# Fitting a minibinder to an archaeal DUF302 protein

A surface that mixes oily side chains with charged and polar groups poses a double problem. A binder has to cover the hydrophobic parts closely enough to exclude water, while offering a partner to any polar group it buries. This site on an archaeal DUF302 domain-containing protein is such a surface, with leucines, isoleucines and aromatic rings lying among lysine, glutamate and asparagine.

Target sequence: MYGHKKQIDAGFEETVSRTKEALKAEGFGILTEIDVKATLKKKLDVEWDKYIILGACNPPFAYKALQAEKEIGLMLPCNVIVYEESGRVFVSAILPTQAMGMIDNPELKDIAVQVEEKLKKTIDNV

The starting design was a three-helix minibinder of 71 residues: GNASKEDKKFFKKEMKELKKLGKKLKKKGFSKKQIAYIGFNAFLNILAAVDLDDEDREEGREFLKELIKAA

Modelled complex:
């Protein structure tokens, strides 16, 4: 299990907007945004359902994480996705404690727990 | 699109590094699904950064098929 996932009873575009607001409420900025459907169509001529990846960053936690372990930058920013599947819309946030298992650093682990709590709260409030 | 020599060099280098990351994650005990998840995000960032010629576009499609198969 890589993410904390929730089905949203709203359209894709509304869910994306609500997700961005929920992220901001928990102190996350959105550093990157990838429209997967558009990107795969443009670059590979592949059809894909509505799917967006938001690269979320909480600057105080990101700063602490990079101080504790420079290689964590390979896993940053934290991804939150919104996607459509069979007419249903889902939002899911990465679980840092599950994703960072390749990096064995106790200080980073503690930071990951705190970020994860905020991401879970974000998803619960979408 | 209009793939430059620089774009082609970037794509080849980054795809090579992405495959190396996949091997490193496998040695660390990550599952195929975990590796595919991490690889998908990295792959999209590579695609967003460059234009591809037909040869590289086909390589990209094959890599995408491998990610889906692993998921």
């Amino acid at each position: 299990m890589y993410g904390h996932k929730k089905q949203i009873d709203a359209g894709f575009e509304e869910t994306v907007s609500r997700t961005k607001e929920a992220l901001k409420a928990e102190g996350f900025g959105i550093l990157t945004e990838i429209d997967v459907k558009a990107t795969l169509k443009k670059k590979l001529d592949v059809e894909w359902d509505k799917y967006i990846i938001l690269g979320a960053c909480n600057p105080p936690f990101a700063y602490k994480a990079l101080q504790a372990e420079k290689e964590i930058g390979l896993m940053l920013p934290c991804n939150v996705i919104v996607y459509e599947e069979s007419g249903r819309v889902f939002v899911s946030a990465i679980l840092p404690t599950q994703a960072m298992g390749m990096i064995d650093n106790p200080e980073l682990k503690d930071i990951a727990v705190q970020v994860e709590e905020k991401l879970k709260k974000t998803i619960d409030n979408v | 699109g209009n793939a430059s020599k620089e774009d082609k060099k970037f794509f080849k280098k980054e795809m090579k590094e992405l495959k190396k990351l996949g091997k490193k994650l496998k040695k660390k005990g990550f599952s195929k699904k975990q590796i595919a998840y991490i690889g998908f995000n990295a792959f999209l960032n590579i695609l967003a950064a460059v234009d591809l010629d037909d040869e590289d576009r086909e390589e990209g499609r094959e890599f995408l098929k491998e990610l889906i198969k692993a998921a």

A script chose the changes, applying each step to the running best. All structures and outcomes here came from computation, and no affinity was measured.

## Step 1: N45R

For the N45R variant, predicted binding was stronger than the starting design's. The asparagine, in the binder's second helix, had only grazed target I34, and the longer arginine just reached target P77. Binder Q34 also traded a backbone hydrogen bond with target Y2 for a bond to the backbone of target Q98. These light contacts did not clearly explain the gain, but R45 was carried forward.

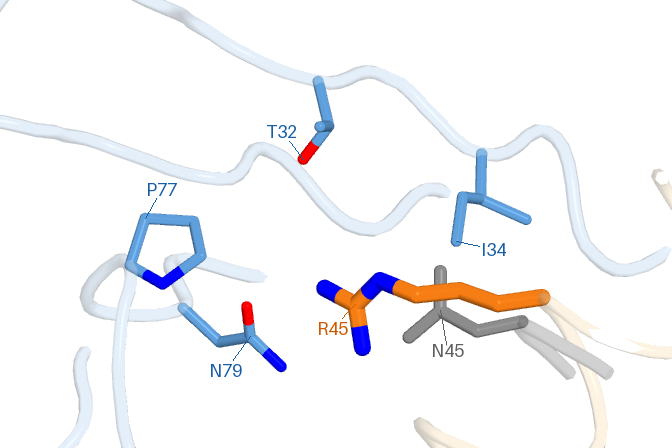
N45R with target T32, I34, P77 and N79, showing the old side chain in gray, the new one in orange and target residues in blue. Only one of the repeated predictions is pictured each time, with dashes for its possible hydrogen bonds; the description keeps to bonds found in a majority of the models.

## Step 2: Y37Q and L47Y

With Y37Q and L47Y, the binder was expected to bind far less tightly. In helix 2, Y37 had rested against target M75, N79 and I94 and hydrogen-bonded to N79. Binder L47 had lain against target K43 and L44, with a backbone hydrogen bond to K43. The variant could not be placed reliably on the target, and this step alone could not apportion the blame. Both changes were dropped.

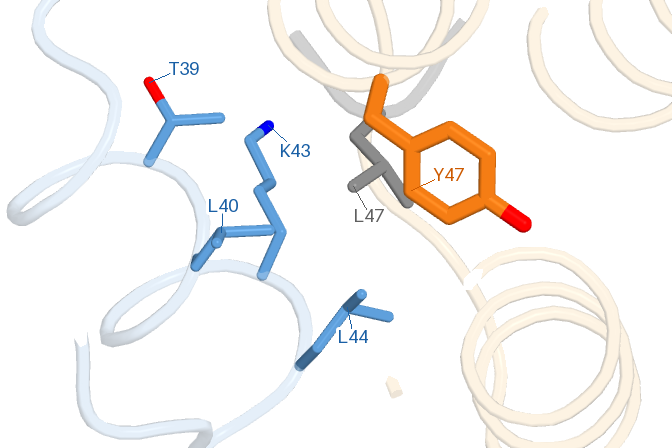
L47Y with target T39, L40, K43 and L44.

## Step 3: K28F, K33I and L47V

With K28F, K33I and L47V introduced, the binder's computed affinity fell sharply. K28, in helix 1, had brushed target E71 and M102, while K33, in helix 2, had leaned on target Y2. The variant lost both charges and put a shorter, beta-branched residue at the position facing target K43 and L44. No dependable bound arrangement emerged to show which mattered, and none was kept.

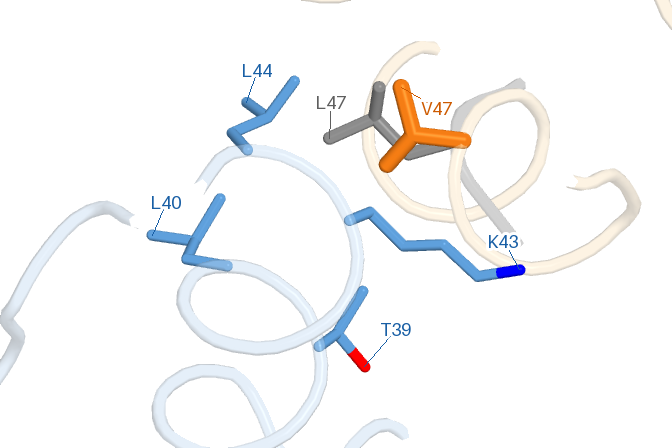
L47V beside target T39, L40, K43 and L44.

## Step 4: Y37F

The Y37F variant was predicted to bind about as well as the running best. Removing the hydroxyl ended the hydrogen bond to target N79, and the ring kept no stable contact, although binder L44 picked up target L40. The tyrosine's interactions therefore seemed dispensable or easily offset. With no gain, Y37 stayed.

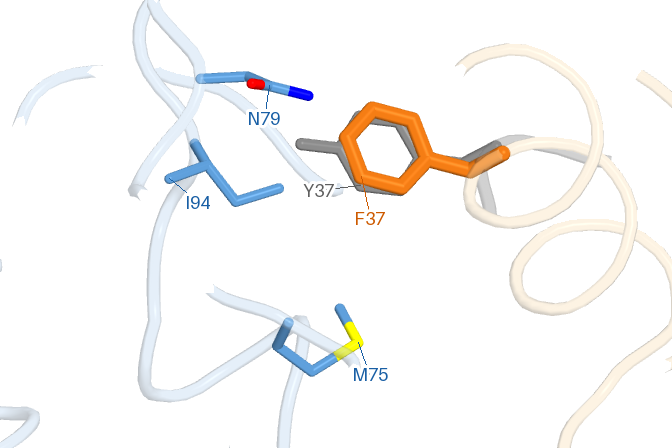
Y37F with target M75, N79 and I94.

## Step 5: R57T

For the R57T variant, expected binding was on par with the running best's. This helix 3 arginine had touched target K43 and L44 and hydrogen-bonded to the K43 backbone, whereas threonine reached only target L44. Elsewhere, binder L44 gained target L40 and binder R61 lost target V46. The arginine's hydrogen bond appeared not to be essential, but the change was not adopted.

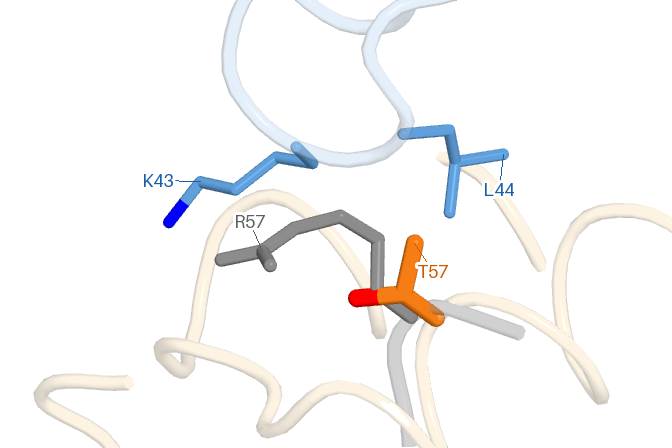
R57T next to target K43 and L44.

## Step 6: L47Y

With L47Y alone, the binder was expected to bind far less tightly. Its position on the target again became uncertain, so this change was sufficient to reproduce the loss in step 2. Leucine probably fitted against target K43 and L44 in a way that a bulky, rigid ring could not. Binder L47 was retained.

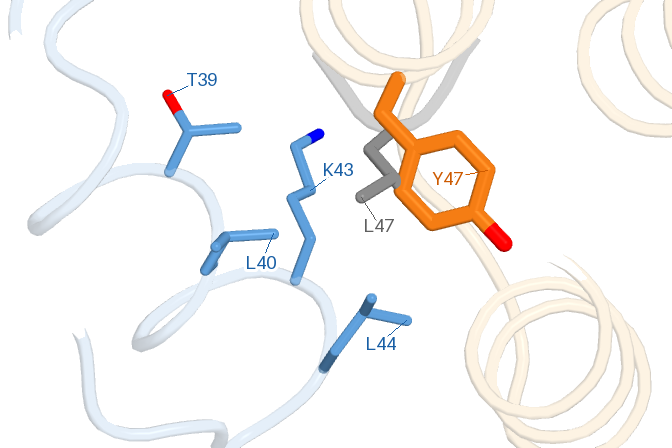
L47Y among target T39, L40, K43 and L44.

## Step 7: K28N

With K28N introduced, modelled affinity fell. The lysine had made only glancing contact with target E71 and M102, and asparagine made no lasting contact at all. Charges attract without close packing, so losing a positive charge near that glutamate may have been the cost. K28 stayed.

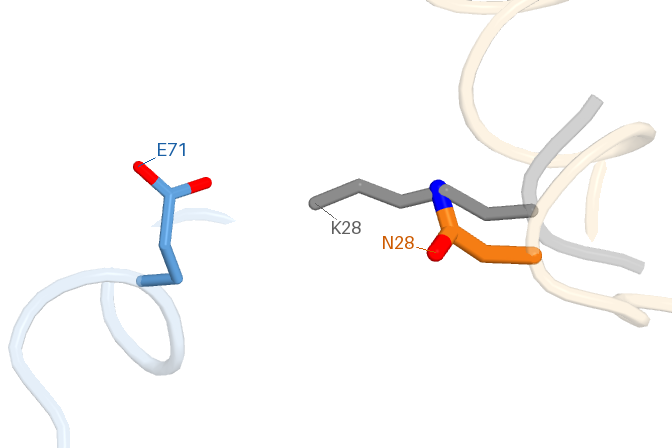
K28N with target E71.

## Step 8: Q34A

The Q34A variant was predicted to bind less avidly than the running best. Early in helix 2, the glutamine had hydrogen-bonded to the backbone of target Q98. Alanine sat against target Y2 instead, and binder Y37 lost touch with target M75. A methyl group probably offered too little reach and bonding ability here, and the change was discarded.

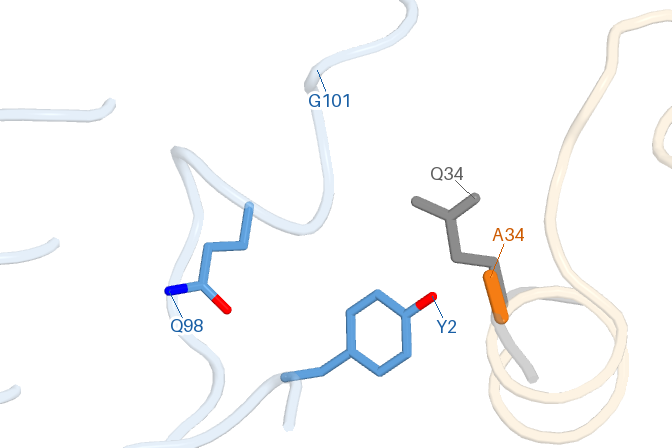
Q34A with target Y2, Q98 and G101.

## Step 9: L21Y and D51E

For the variant with L21Y and D51E, computed binding matched the running best's. In helix 1, tyrosine reached target L74, where leucine had made no persistent contact. In the loop after helix 2, glutamate preserved aspartate's salt bridge to target K43. The added contact brought no evident net benefit, and neither change was kept.

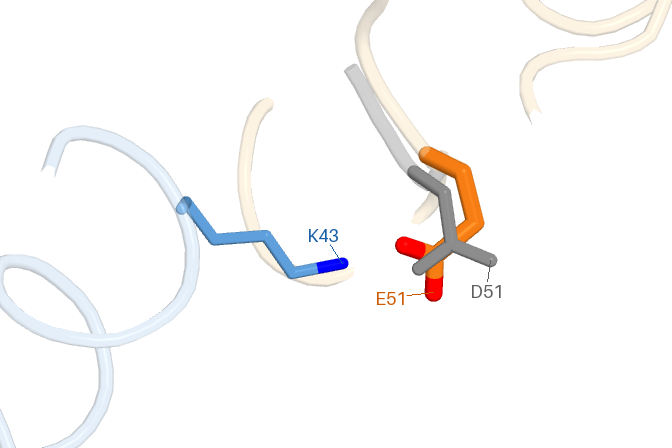
D51E beside target K43.

## Step 10: N41P

With N41P, the binder was expected to bind more tightly. The asparagine had hydrogen-bonded to target N79, while proline's ring nestled against both I53 and N79 on the target's strands. Binder F30, Y37 and F40 gained contacts with target A99, Y2 and V36, respectively, and Y37 let go of target M75 and N79.

Proline usually disrupts a helix, yet here it sat in the middle of helix 2. Its compact nonpolar ring, or a small adjustment of the helix, may have improved the fit. This variant became the running best.

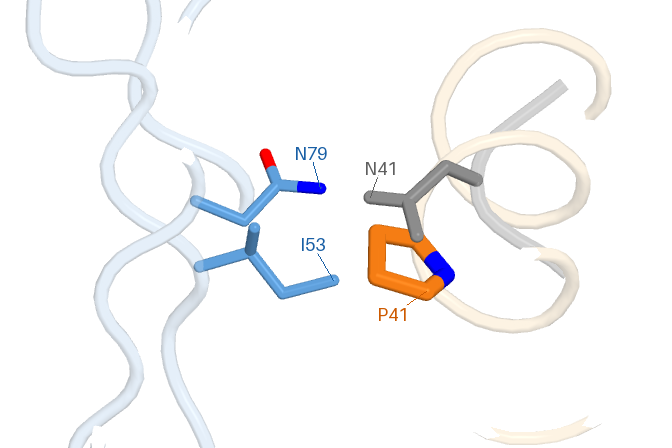
N41P with target I53 and N79.

## Step 11: L25F, K28E and R45G

With L25F, K28E and R45G introduced, predicted affinity dropped steeply. L25, in helix 1, had no regular target partner, and K28 only skimmed target M102. R45, however, by now lay against target I34 and hydrogen-bonded to target N79. Glycine removed that side chain and may have loosened the helix, while K28E reversed a charge. The modelled complex was too uncertain to separate these effects, and all three changes were dropped.

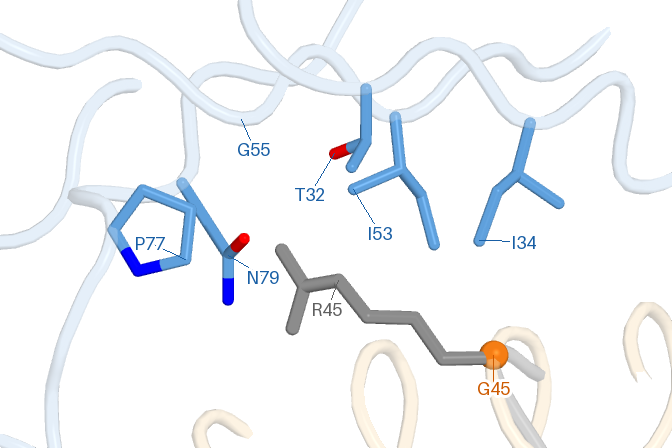
R45G, with the variant laid onto the earlier design's pose, near target T32, I34, I53, G55, P77 and N79.

## Step 12: F40W, L44Q and R57M

The variant with F40W, L44Q and R57M was predicted to bind about as well as the running best. In helix 2, tryptophan kept phenylalanine's contacts with target V36, W48 and Y51 and added a hydrogen bond to Y51. Glutamine held on to target I34, V36 and I53 but lost T39 and L40, and methionine retained only target L44.

Binder L47 also gained target T39, while binder R45 lost its bond to target N79 and binder L64 lost target L40. Gains and losses may have cancelled, and the running best stood.

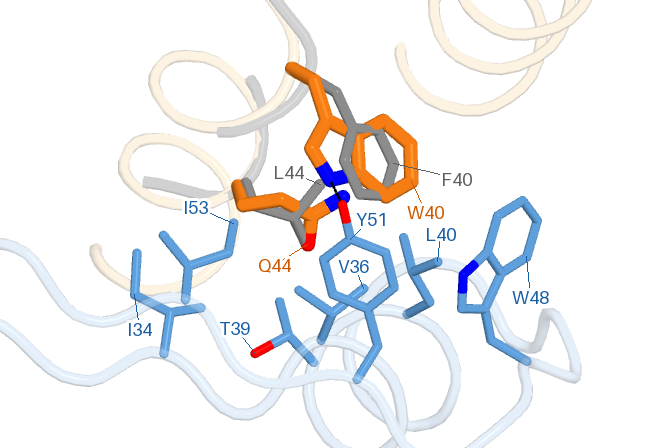
L44Q and F40W with target I34, V36, T39, L40, W48, Y51 and I53.

## Step 13: R45F

For the R45F variant, expected binding was far weaker than the running best's, and no trustworthy placement was found. Phenylalanine could not replace arginine's hydrogen bond to target N79. The original asparagine had lacked that bond too, so the rigid ring may also have fitted poorly beside target I34. R45 stayed.

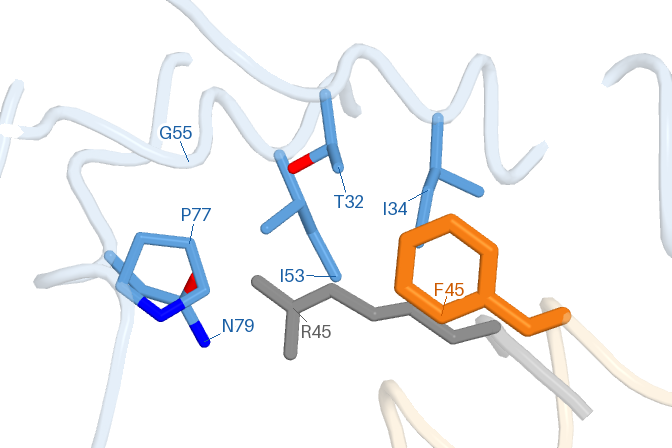
R45F with target T32, I34, I53, G55, P77 and N79.

## Step 14: Q34Y and L44M

With Q34Y and L44M, the binder was expected to bind more tightly. Q34 at this point simply rested on target Y2. Tyrosine kept that contact, extended to target A99 and hydrogen-bonded to its backbone. The flexible methionine covered the same target residues as leucine: I34, V36, T39, L40 and I53. Either a wider reach or a snugger fit could have helped, and both changes were carried forward.

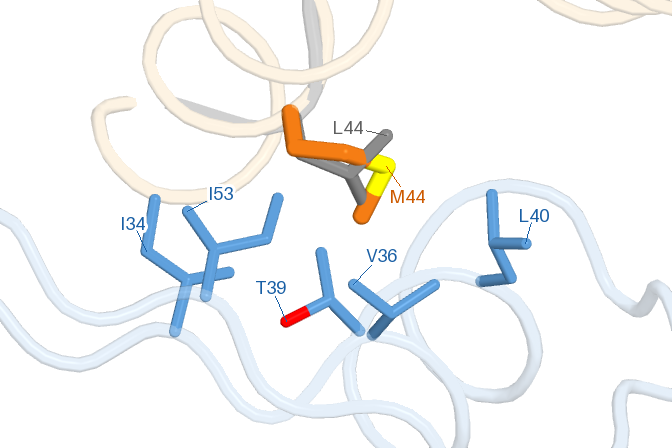
L44M among target I34, V36, T39, L40 and I53.

## Step 15: Y37Q

With Y37Q introduced, computed affinity held steady. The tyrosine had lain against target Y2 and I94, whereas glutamine scarcely reached Y2. As in step 4, losing this position's contacts cost little, which suggested that it was not an anchor. The change was not kept.

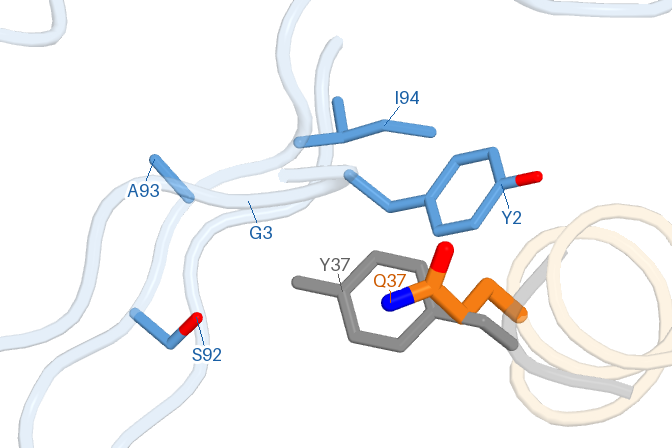
Y37Q with target Y2, G3, S92, A93 and I94.

## Step 16: A42K, L52V and I68K

The variant with A42K, L52V and I68K was predicted to bind more avidly than the running best. In helix 2, A42 had made no consistent contact, but lysine was long enough to hydrogen-bond to the backbone of target L74. In the following loop, valine settled against target K43, where leucine had only brushed target K43 and L44. In helix 3, K68 kept isoleucine's contact with target W48, plausibly through its hydrocarbon stem. Binder R45 also gained contact with target P77. All three changes were kept, with their individual contributions unresolved.

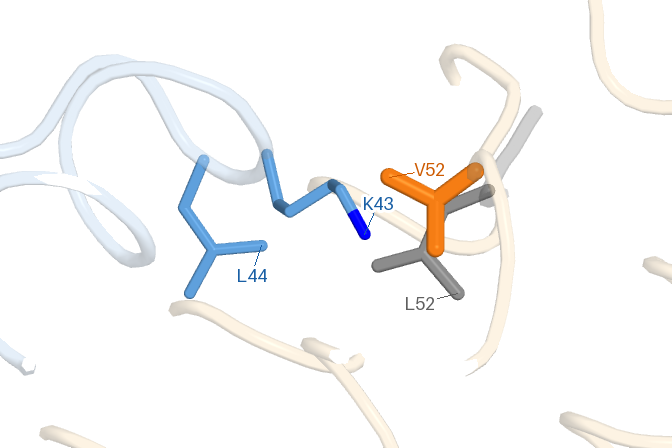
L52V beside target K43 and L44.

## What this target wants from a binder

The best design combined Q34Y, N41P, A42K, L44M, R45 in place of N45, L52V and I68K, and was predicted to bind far more strongly than the start, with a confidently modelled interface.

Final sequence: GNASKEDKKFFKKEMKELKKLGKKLKKKGFSKKYIAYIGFPKFMRILAAVDVDDEDREEGREFLKELKKAA

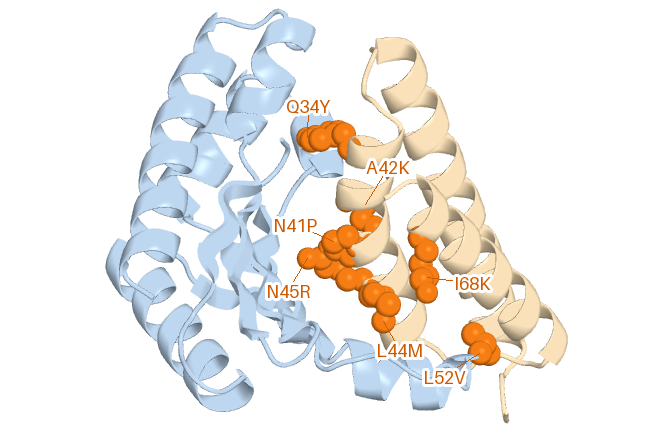
The whole final complex, with the target in pale blue, the binder in pale orange and side chains that differ from the start as orange spheres.

The predictions favored an interface carried by helix 2. Binder F40, P41 and M44 covered the hydrophobic patch around target V36 and I53, with leucine at 47 against target K43 and L44, and arginine at 45 reaching target N79. They also favored lysine at binder position 28 and a sizeable side chain capable of hydrogen bonding at 34. Binder K42, V52 and K68 were favored as a set, while positions 37 and 57 tolerated substitution.

The changes to avoid, by the same predictions, were tyrosine at 47 and phenylalanine at 45 above all, followed by asparagine at 28 and alanine at 34.